Shaping a nanobody against ClpS

A surface that mixes oily side chains with acids, amides and exposed backbone poses a chemical problem: a binder must cover the nonpolar parts while replacing the hydrogen bonds that the polar parts made with water. The target here, the ATP-dependent Clp protease adapter protein ClpS from Escherichia coli, presented such a site across its helices and an adjoining loop. Every statement about binding was inferred from predicted structures, and nothing was measured.

Target sequence: MGKTNDWLDFDQLAEEKVRDALKPPSMYKVILVNDDYTPMEFVIDVLQKFFSYDVERATQLMLAVHYQGKAICGVFTAEVAETKVAMVNKYARENEHPLLCTLEKA

Starting nanobody: QVQLVETGGGLVQPGGSLRLSCTASGFTSGMYLSNWVRQAPGKGLEWLSGIDDSGGFTYYADSVKGRFTISRDNAKNTLYLQMNSLQPDDTAVYFCAKETFGRMSPRQRGKGFDYWGQGTQVTVSS

Predicted structure:
Amino acid sequence: MGKTNDWLDFDQLAEEKVRDALKPPSMYKVILVNDDYTPMEFVIDVLQKFFSYDVERATQLMLAVHYQGKAICGVFTAEVAETKVAMVNKYARENEHPLLCTLEKA
Amino acid sequence: QVQLVETGGGLVQPGGSLRLSCTASGFTSGMYLSNWVRQAPGKGLEWLSGIDDSGGFTYYADSVKGRFTISRDNAKNTLYLQMNSLQPDDTAVYFCAKETFGRMSPRQRGKGFDYWGQGTQVTVSS
Repeated sequence: MGKTNDWLDFDQLAEEKVRDALKPPSMYKVILVNDDYTPMEFVIDVLQKFFSYDVERATQLMLAVHYQGKAICGVFTAEVAETKVAMVNKYARENEHPLLCTLEKA
Repeated sequence: QVQLVETGGGLVQPGGSLRLSCTASGFTSGMYLSNWVRQAPGKGLEWLSGIDDSGGFTYYADSVKGRFTISRDNAKNTLYLQMNSLQPDDTAVYFCAKETFGRMSPRQRGKGFDYWGQGTQVTVSS
């Protein structure tokens, strides 16, 4: 066995556990990306259905996508963000719209 | 009869300021998005700024952010564009444009806006 000693292995494991316990969970921005084909009304529907915005807030955020090219719909843990992205993209394709939802690390 | 009329264009030196106005008339009640768009000589249309009917939310192209300010006075049915720190490449015809809210507006529907003014010339020259 070419191992230098066991206490180095335990120190590395202890450091990883301590680092994991001290780190906040990674957060991800869920983002809608503008295109030139998706109806404004559909984007509002997505924001209400999957992000629980009322119509006024959903309209405001749809306008941000429309004018600025993209907008953050919310910030979530990795598992929740991935689920939101998957659900939105599936819903868009089922309705034959090219709307793209992505995520990026916050 | 729907009408948009721009005023306030003119000749200005680099670094100067101008305020454009756009008076709207004949619009039915409902929701609209109001915008400023320009066309420089030999170039296509460039969207600059937009504002909602309440005046609560404003949007800017990166090329003008920090120098231009959109605002509105709903009592006068007037849209404004305050332009500061003007440079020669800001020389263009400036249009106000309105879009009806809630309807799908495909890109090939001309310039993407339902109503346009005639435009006002802004020339920035030393």

Residues are numbered sequentially along each chain, not by an antibody scheme. Each trial changed the binder, beginning from the best design so far, and only improvements were carried forward.

The first trial made Ser54Asn in CDR2, the second binding loop, where serine had no stable contact with ClpS. The mutation was predicted to spare affinity without improving it, and was dropped. Asparagine found no partner either.

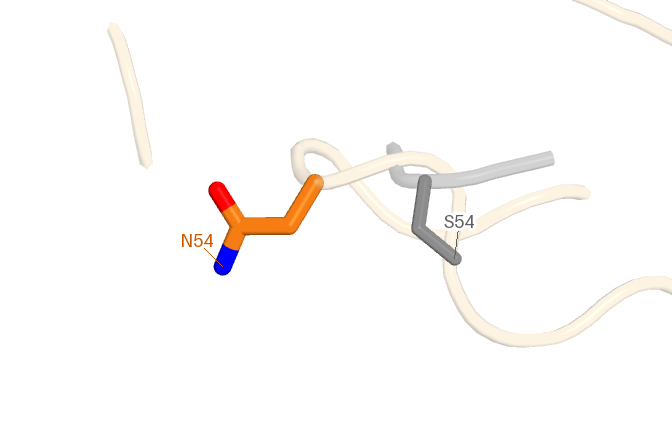
Ser54Asn, with the old side chain gray and the new one orange; target residues, blue in other close-ups, are too distant to appear. Only one of the repeated predictions is pictured each time, with dashes for its possible hydrogen bonds; the text counts only contacts that most of the models share.

Lys111Gly removed a CDR3 side chain that had no lasting contact with the target. Once it was introduced, the nanobody became a tighter binder in the model, and the change was kept. Glycine made no contact itself, but binder Arg109 gained a salt bridge to target Asp36, perhaps because the loop could settle differently.

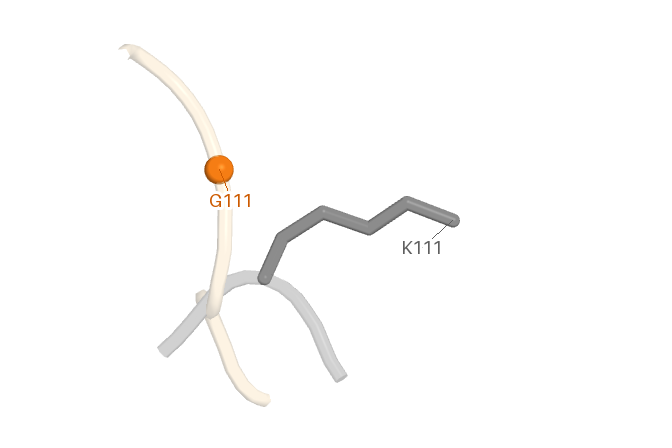
Lys111Gly, with no target residue near enough to draw.

Ser105Gly replaced a serine that hydrogen-bonded to the backbone of target Asp36 and, through its own backbone, to target His66. This variant was predicted to bind more tightly than the best design so far and succeeded it. Gly105 formed a backbone-to-backbone hydrogen bond with target Asp35, suggesting that losing the side chain let the two loops fit together better.

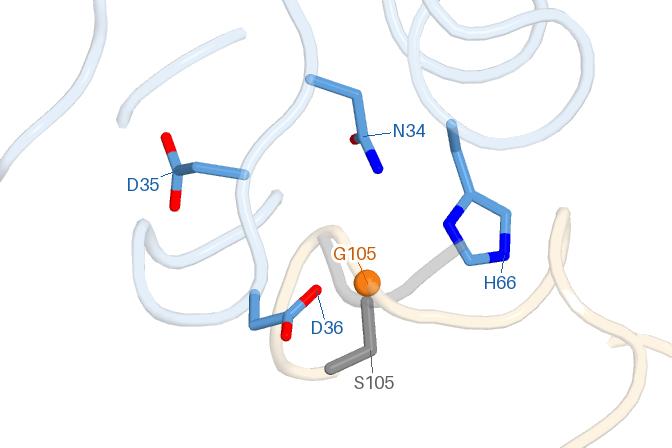
Ser105Gly beside target Asn34, Asp35, Asp36 and His66.

Ile51Asn/Asp52Leu/Phe57Ser altered CDR2, where isoleucine grazed target Tyr67, aspartate grazed Leu63 and phenylalanine rested on Gln60. The combination seemed to leave predicted affinity intact and was set aside. Asn51 and Leu52 made only glancing contacts, while the backbones of binder Ser57 and Gly55 bonded to target Gln60. Binder Tyr59 and Glu99 lost hydrogen bonds, so gains and losses may have cancelled.

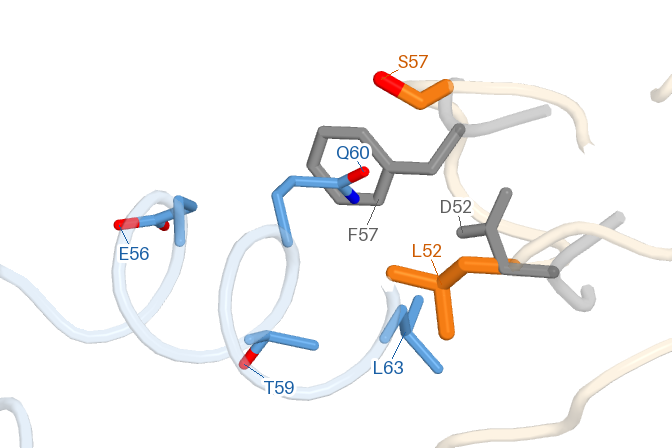
Phe57Ser and Asp52Leu near target Glu56, Thr59, Gln60 and Leu63.

Met31Arg/Gly55Leu/Arg107Pro spanned all three loops; of the old residues, only arginine engaged the target, at His66. With these changes, binding was expected to strengthen, and all were kept. Arg31 brushed target Thr59, Leu55 packed against it, and Pro107 lay against target His66 and Tyr67. Added nonpolar contact and a stiffer CDR3 were plausible causes, though no single change could be credited.

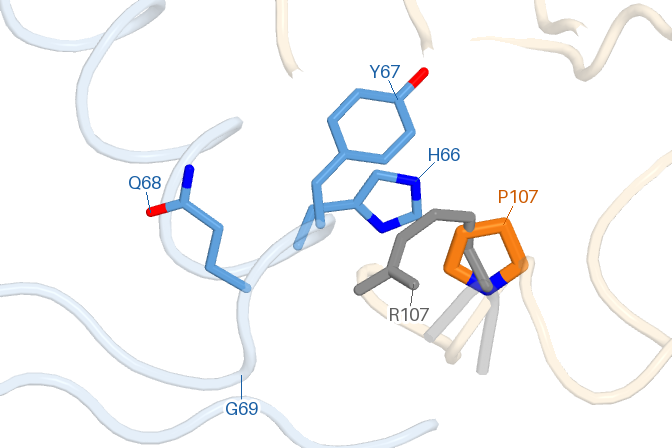
Arg107Pro beside target His66, Tyr67, Gln68 and Gly69.

Glu99Thr/Pro106Arg replaced a glutamate hydrogen-bonded to target His66 and a proline resting on target Asp36. For this pair, the prediction was slightly tighter binding, and both were retained. Thr99 lost touch with the target, whereas Arg106 packed against Asp36 and formed a salt bridge with it. The charge pairing may have narrowly outweighed the lost bond.

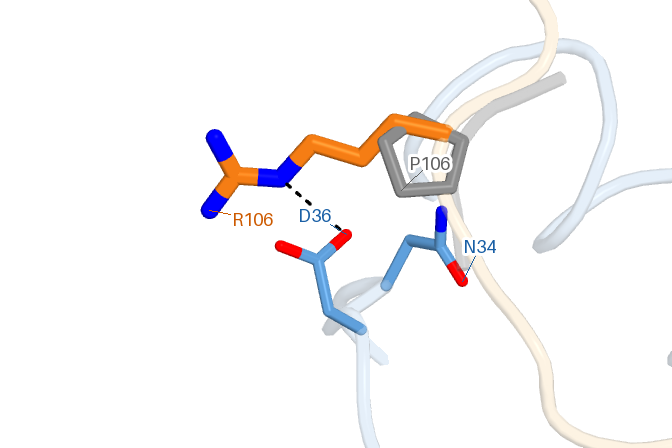
Pro106Arg with target Asn34 and Asp36.

Next came Leu55Thr/Phe101Met/Arg106Met. On the target, leucine had covered Glu56 and Thr59, phenylalanine had met Met40, Thr59 and Met62, and arginine had paired with Asp36. The mutations probably compromised predicted affinity and were discarded. Met101 still reached target Met40 and Met62 and added Leu63, but Thr55 disengaged and Met106 made only light contacts. Any of the three could have contributed.

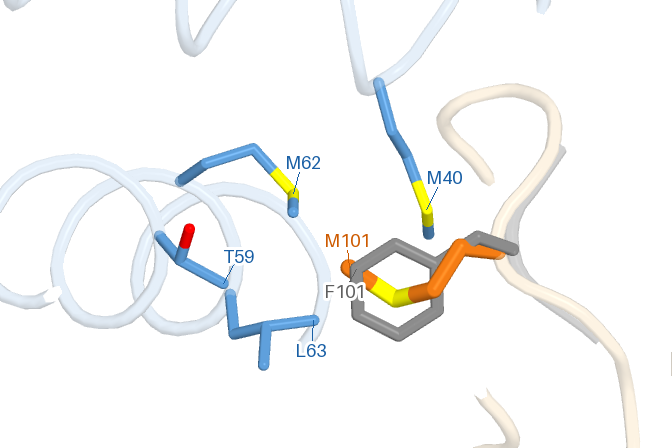
Phe101Met among target Met40, Thr59, Met62 and Leu63.

Thr99Glu/Arg106Ser/Arg109Gly changed the arginine paired with target Asp36 and two residues then without stable contacts. Once these were introduced, the design became a tighter predicted binder and was carried forward. Glu99 regained its hydrogen bond to target His66, Ser106 skimmed the surface, and Gly109 stayed clear. The salt bridge thus appeared dispensable, at least alongside the restored glutamate and new glycine.

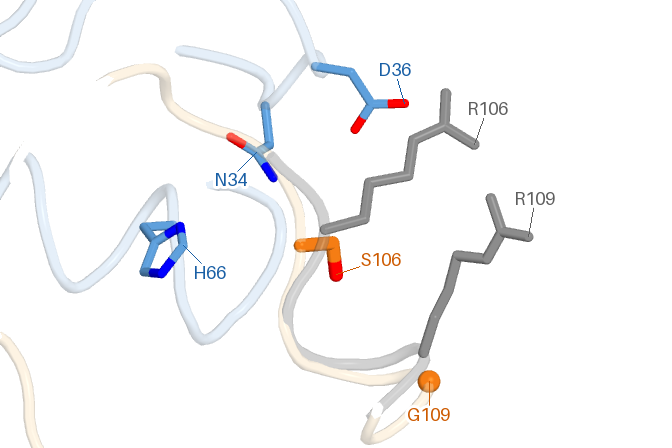
Arg106Ser and Arg109Gly, with target Asn34, Asp36 and His66.

Thr100Ile changed a CDR3 residue with no regular target partner. The variant was computed to bind about as tightly as the best design so far and was not adopted. Isoleucine also stayed off the target, so its extra nonpolar surface presumably went unused.

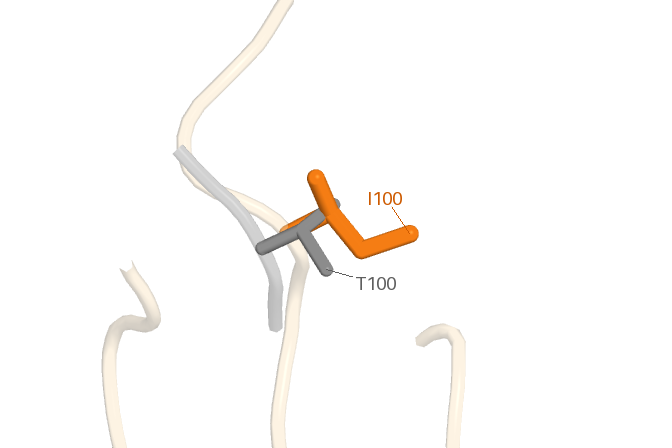
Thr100Ile, with no target residue within drawing range.

Gln108Gly removed an amide that hydrogen-bonded to the backbone of target Tyr67. The change seemed to diminish modelled affinity, so glutamine stayed. Glycine offered no substitute contact, and binder Asn35 stopped packing against Tyr67. The glutamine probably helped secure this edge of the interface.

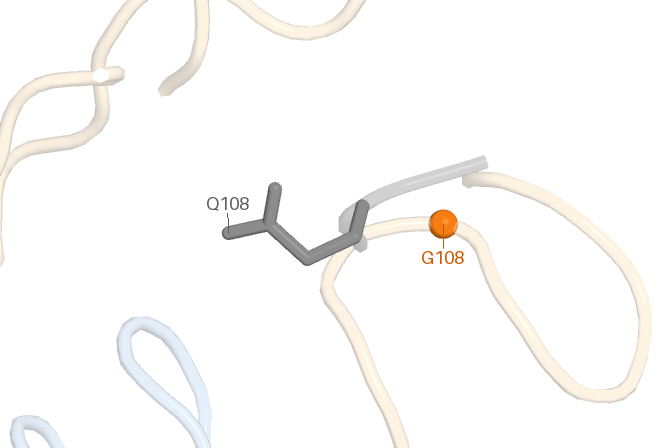
Gln108Gly, with the old binder laid onto the new pose and no target residue near enough to draw.

Phe113Leu shrank a CDR3 side chain that had no persistent target contact. When it was applied, binding was expected to strengthen slightly, and it was kept. Leucine likewise made no contact, and binder Met104 ceased packing against target Asn34; the contacts did not explain the gain.

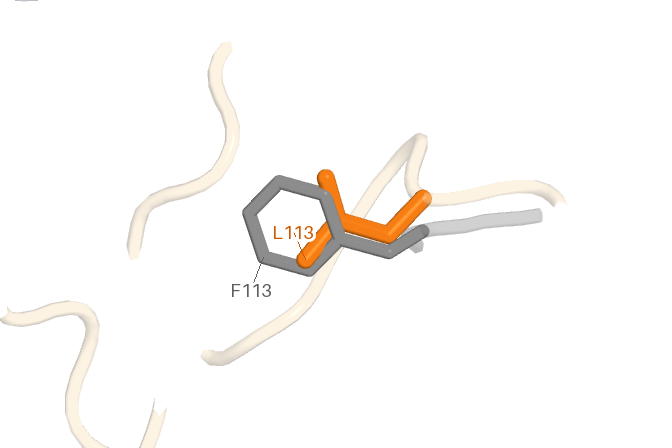
Phe113Leu, with no target residue close enough to show.

Glu99Leu replaced the glutamate that both leaned on and hydrogen-bonded to target His66. Here the prediction was looser binding, and the change was rejected. Leucine only grazed target Met40 and His66, and binder Gln108 lost its bond to target Tyr67. A hydrocarbon side chain cannot hydrogen-bond to histidine, which probably accounted for part of the cost.

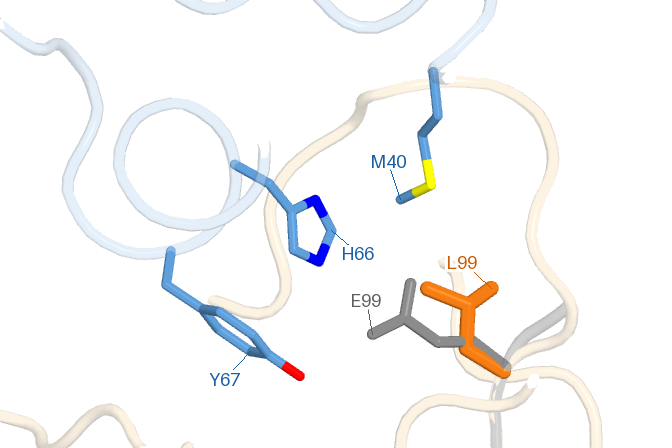
Glu99Leu near target Met40, His66 and Tyr67.

Met104Tyr changed a residue nestled among target Thr38, Met40, Val43, Met62, Val65 and His66, with backbone hydrogen bonds to Thr38 and His66. The mutation severely compromised predicted affinity and was discarded. Tyrosine kept most of these neighbours and reached target Asn34 and Leu99, but lost Met40 and the His66 bond. Its broad, rigid ring probably fitted the pocket less well than flexible methionine.

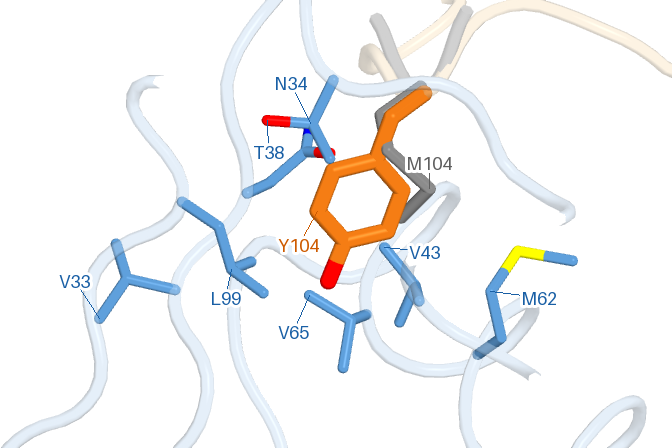
Met104Tyr among target Val33, Asn34, Thr38, Val43, Met62, Val65 and Leu99.

Gly50Trp/Pro107Ile replaced a glycine just touching target Tyr67 and the proline lying against His66 and Tyr67. The pair seemed to diminish computed affinity greatly and was dropped. Trp50 packed against target Leu63 and Tyr67, while Ile107 kept only Tyr67. Binder Asn35, Asp52 and Leu55 lost packing contacts, suggesting crowding by tryptophan, although losing proline could also have mattered.

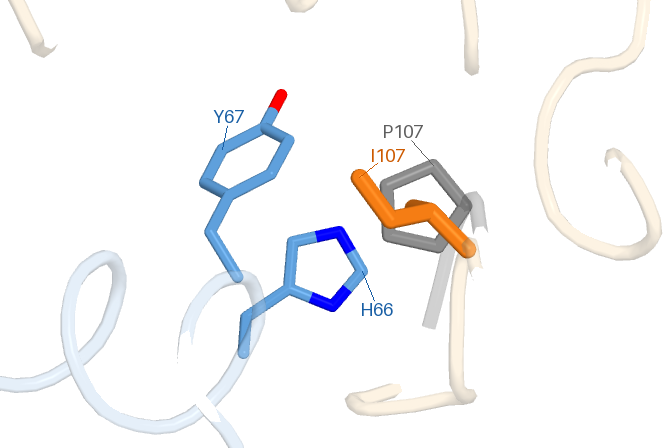
Pro107Ile beside target His66 and Tyr67.

Met104Leu exchanged the methionine in the pocket around target Met40, Val43 and Met62. This variant was predicted to bind less tightly than the best design so far, so methionine remained. Leucine gained target Asn34 and Asp35 and kept both backbone bonds, but no longer packed against Thr38, Met40 or His66. Hydrophobicity alone was apparently insufficient, with branching a likely drawback.

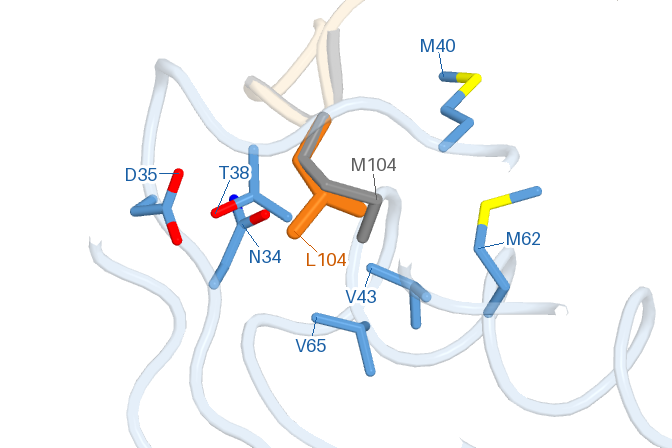
Met104Leu among target Asn34, Asp35, Thr38, Met40, Val43, Met62 and Val65.

Arg103Trp replaced an arginine lying against target Tyr37. The change seemed to reduce predicted affinity and was not kept. Tryptophan covered both Tyr37 and Pro39, but binder Gly105 lost its bond to target Asn34, and binder Leu55 left target Glu56. Accommodating the ring may have disturbed the fit elsewhere.

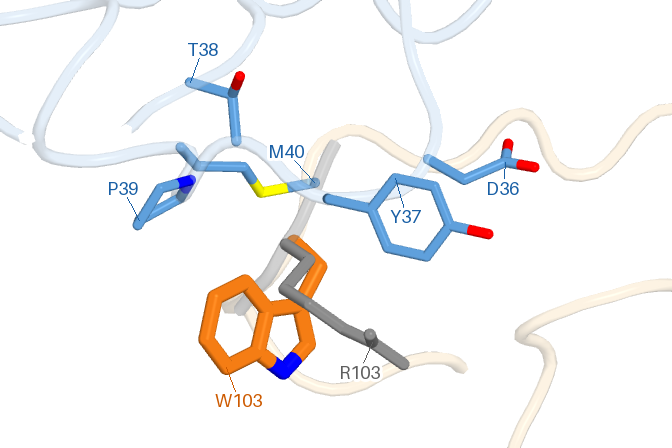
Arg103Trp along the target stretch from Asp36 to Met40.

Phe57Tyr/Gly102Met/Met104Leu altered a ring resting on target Glu56 and Gln60, a glycine bonded backbone to backbone with target Met40, and the pocket methionine. With all three applied, binding was expected to weaken sharply, and none was retained. Tyr57 added a hydrogen bond to the Glu56 backbone, Met102 preserved the Met40 bond, and Leu104 occupied the pocket. The loss exceeded that of Met104Leu alone, implicating one or both companions, though the contacts did not show how.

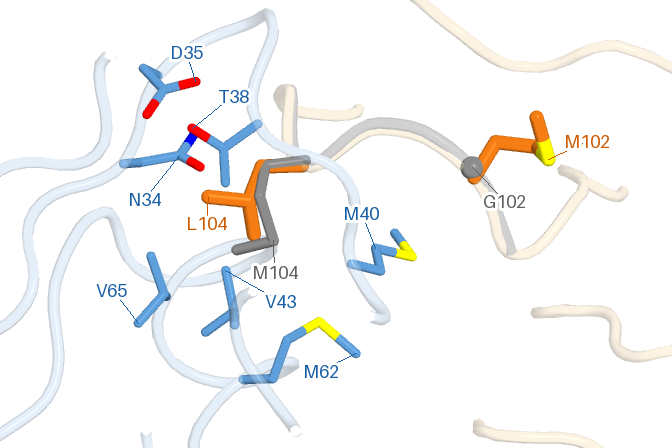
Met104Leu and Gly102Met, with target residues including Thr38, Met40, Val43 and Met62.

Met104His put a polar ring where methionine had touched target Val43, Met62, Val65 and their neighbours. The prediction for this change was far looser binding, and it was rejected. Histidine kept much of the packing and hydrogen-bonded to target Asn34 and the backbones of Met62 and His66. Those bonds probably could not repay the cost of taking the ring out of water.

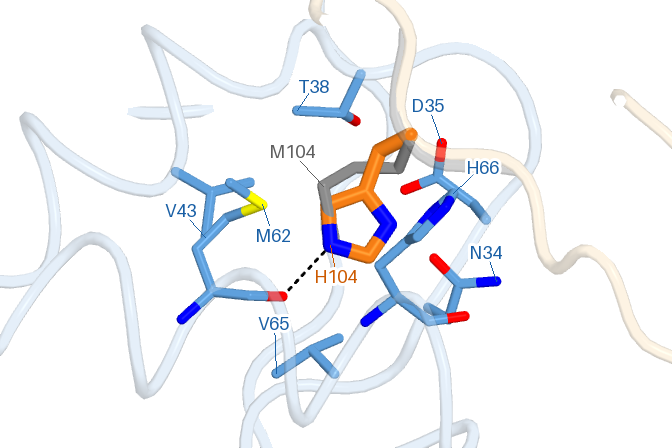
Met104His among target Asn34, Asp35, Thr38, Val43, Met62, Val65 and His66.

Gly50Met/Glu99Asp enlarged the glycine beside target Tyr67 and shortened the glutamate bonded to target His66. The mutations heavily compromised modelled affinity and were discarded. Met50 packed against target Leu63 and Tyr67, while Asp99 scarcely reached His66. Binder Asn35, Asp52 and Leu55 lost the same contacts as in the Trp50 variant, again suggesting crowding, though the shorter acid may have shared the blame.

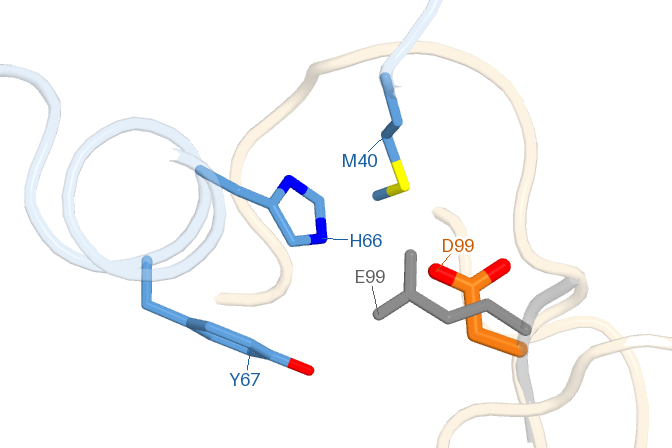
Glu99Asp near target Met40, His66 and Tyr67.

The best design overall carried Met31Arg/Gly55Leu/Ser105Gly/Pro106Ser/Arg107Pro/Arg109Gly/Lys111Gly/Phe113Leu. It was predicted to bind far better than the starting nanobody, with a confidently modelled interface.

Final sequence: QVQLVETGGGLVQPGGSLRLSCTASGFTSGRYLSNWVRQAPGKGLEWLSGIDDSLGFTYYADSVKGRFTISRDNAKNTLYLQMNSLQPDDTAVYFCAKETFGRMGSPQGGGGLDYWGQGTQVTVSS

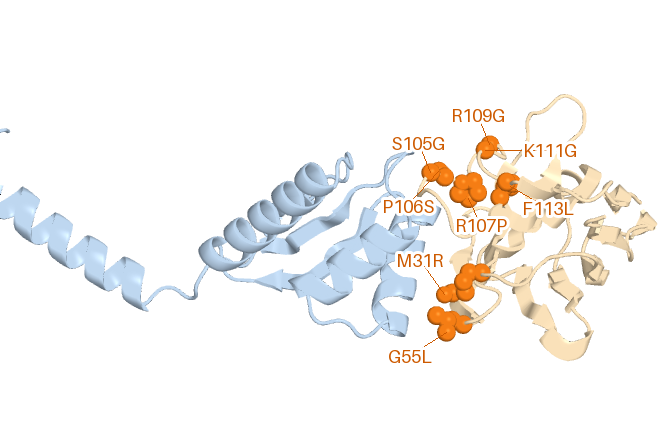
The whole final complex, with the target pale blue, the binder pale orange and side chains that differ from the start as orange spheres.

For this target, the predictions favored a flexible, unbranched, nonpolar methionine at binder position 104, flanked by Gly102 and Gly105 making backbone bonds to the target. Nearby, binder Phe101 covered target Met40 and Met62, and arginine was preferred to tryptophan at 103. Target His66 and Tyr67 were best served by the long polar side chains of binder Glu99 and Gln108, together with Pro107, Asn35, Trp47 and Tyr59. Binder Leu55 and Phe57 supplied nonpolar packing around target Glu56, Thr59 and Gln60, and smaller residues at binder positions 111 and 113 helped without direct contact.

The predictions disfavored rings or branching at 104, leucine at 99, glycine at 108 and possibly bulk at 50, which was tested only in combination. New contacts were a poor guide on their own, since several variants gained them while losing predicted affinity.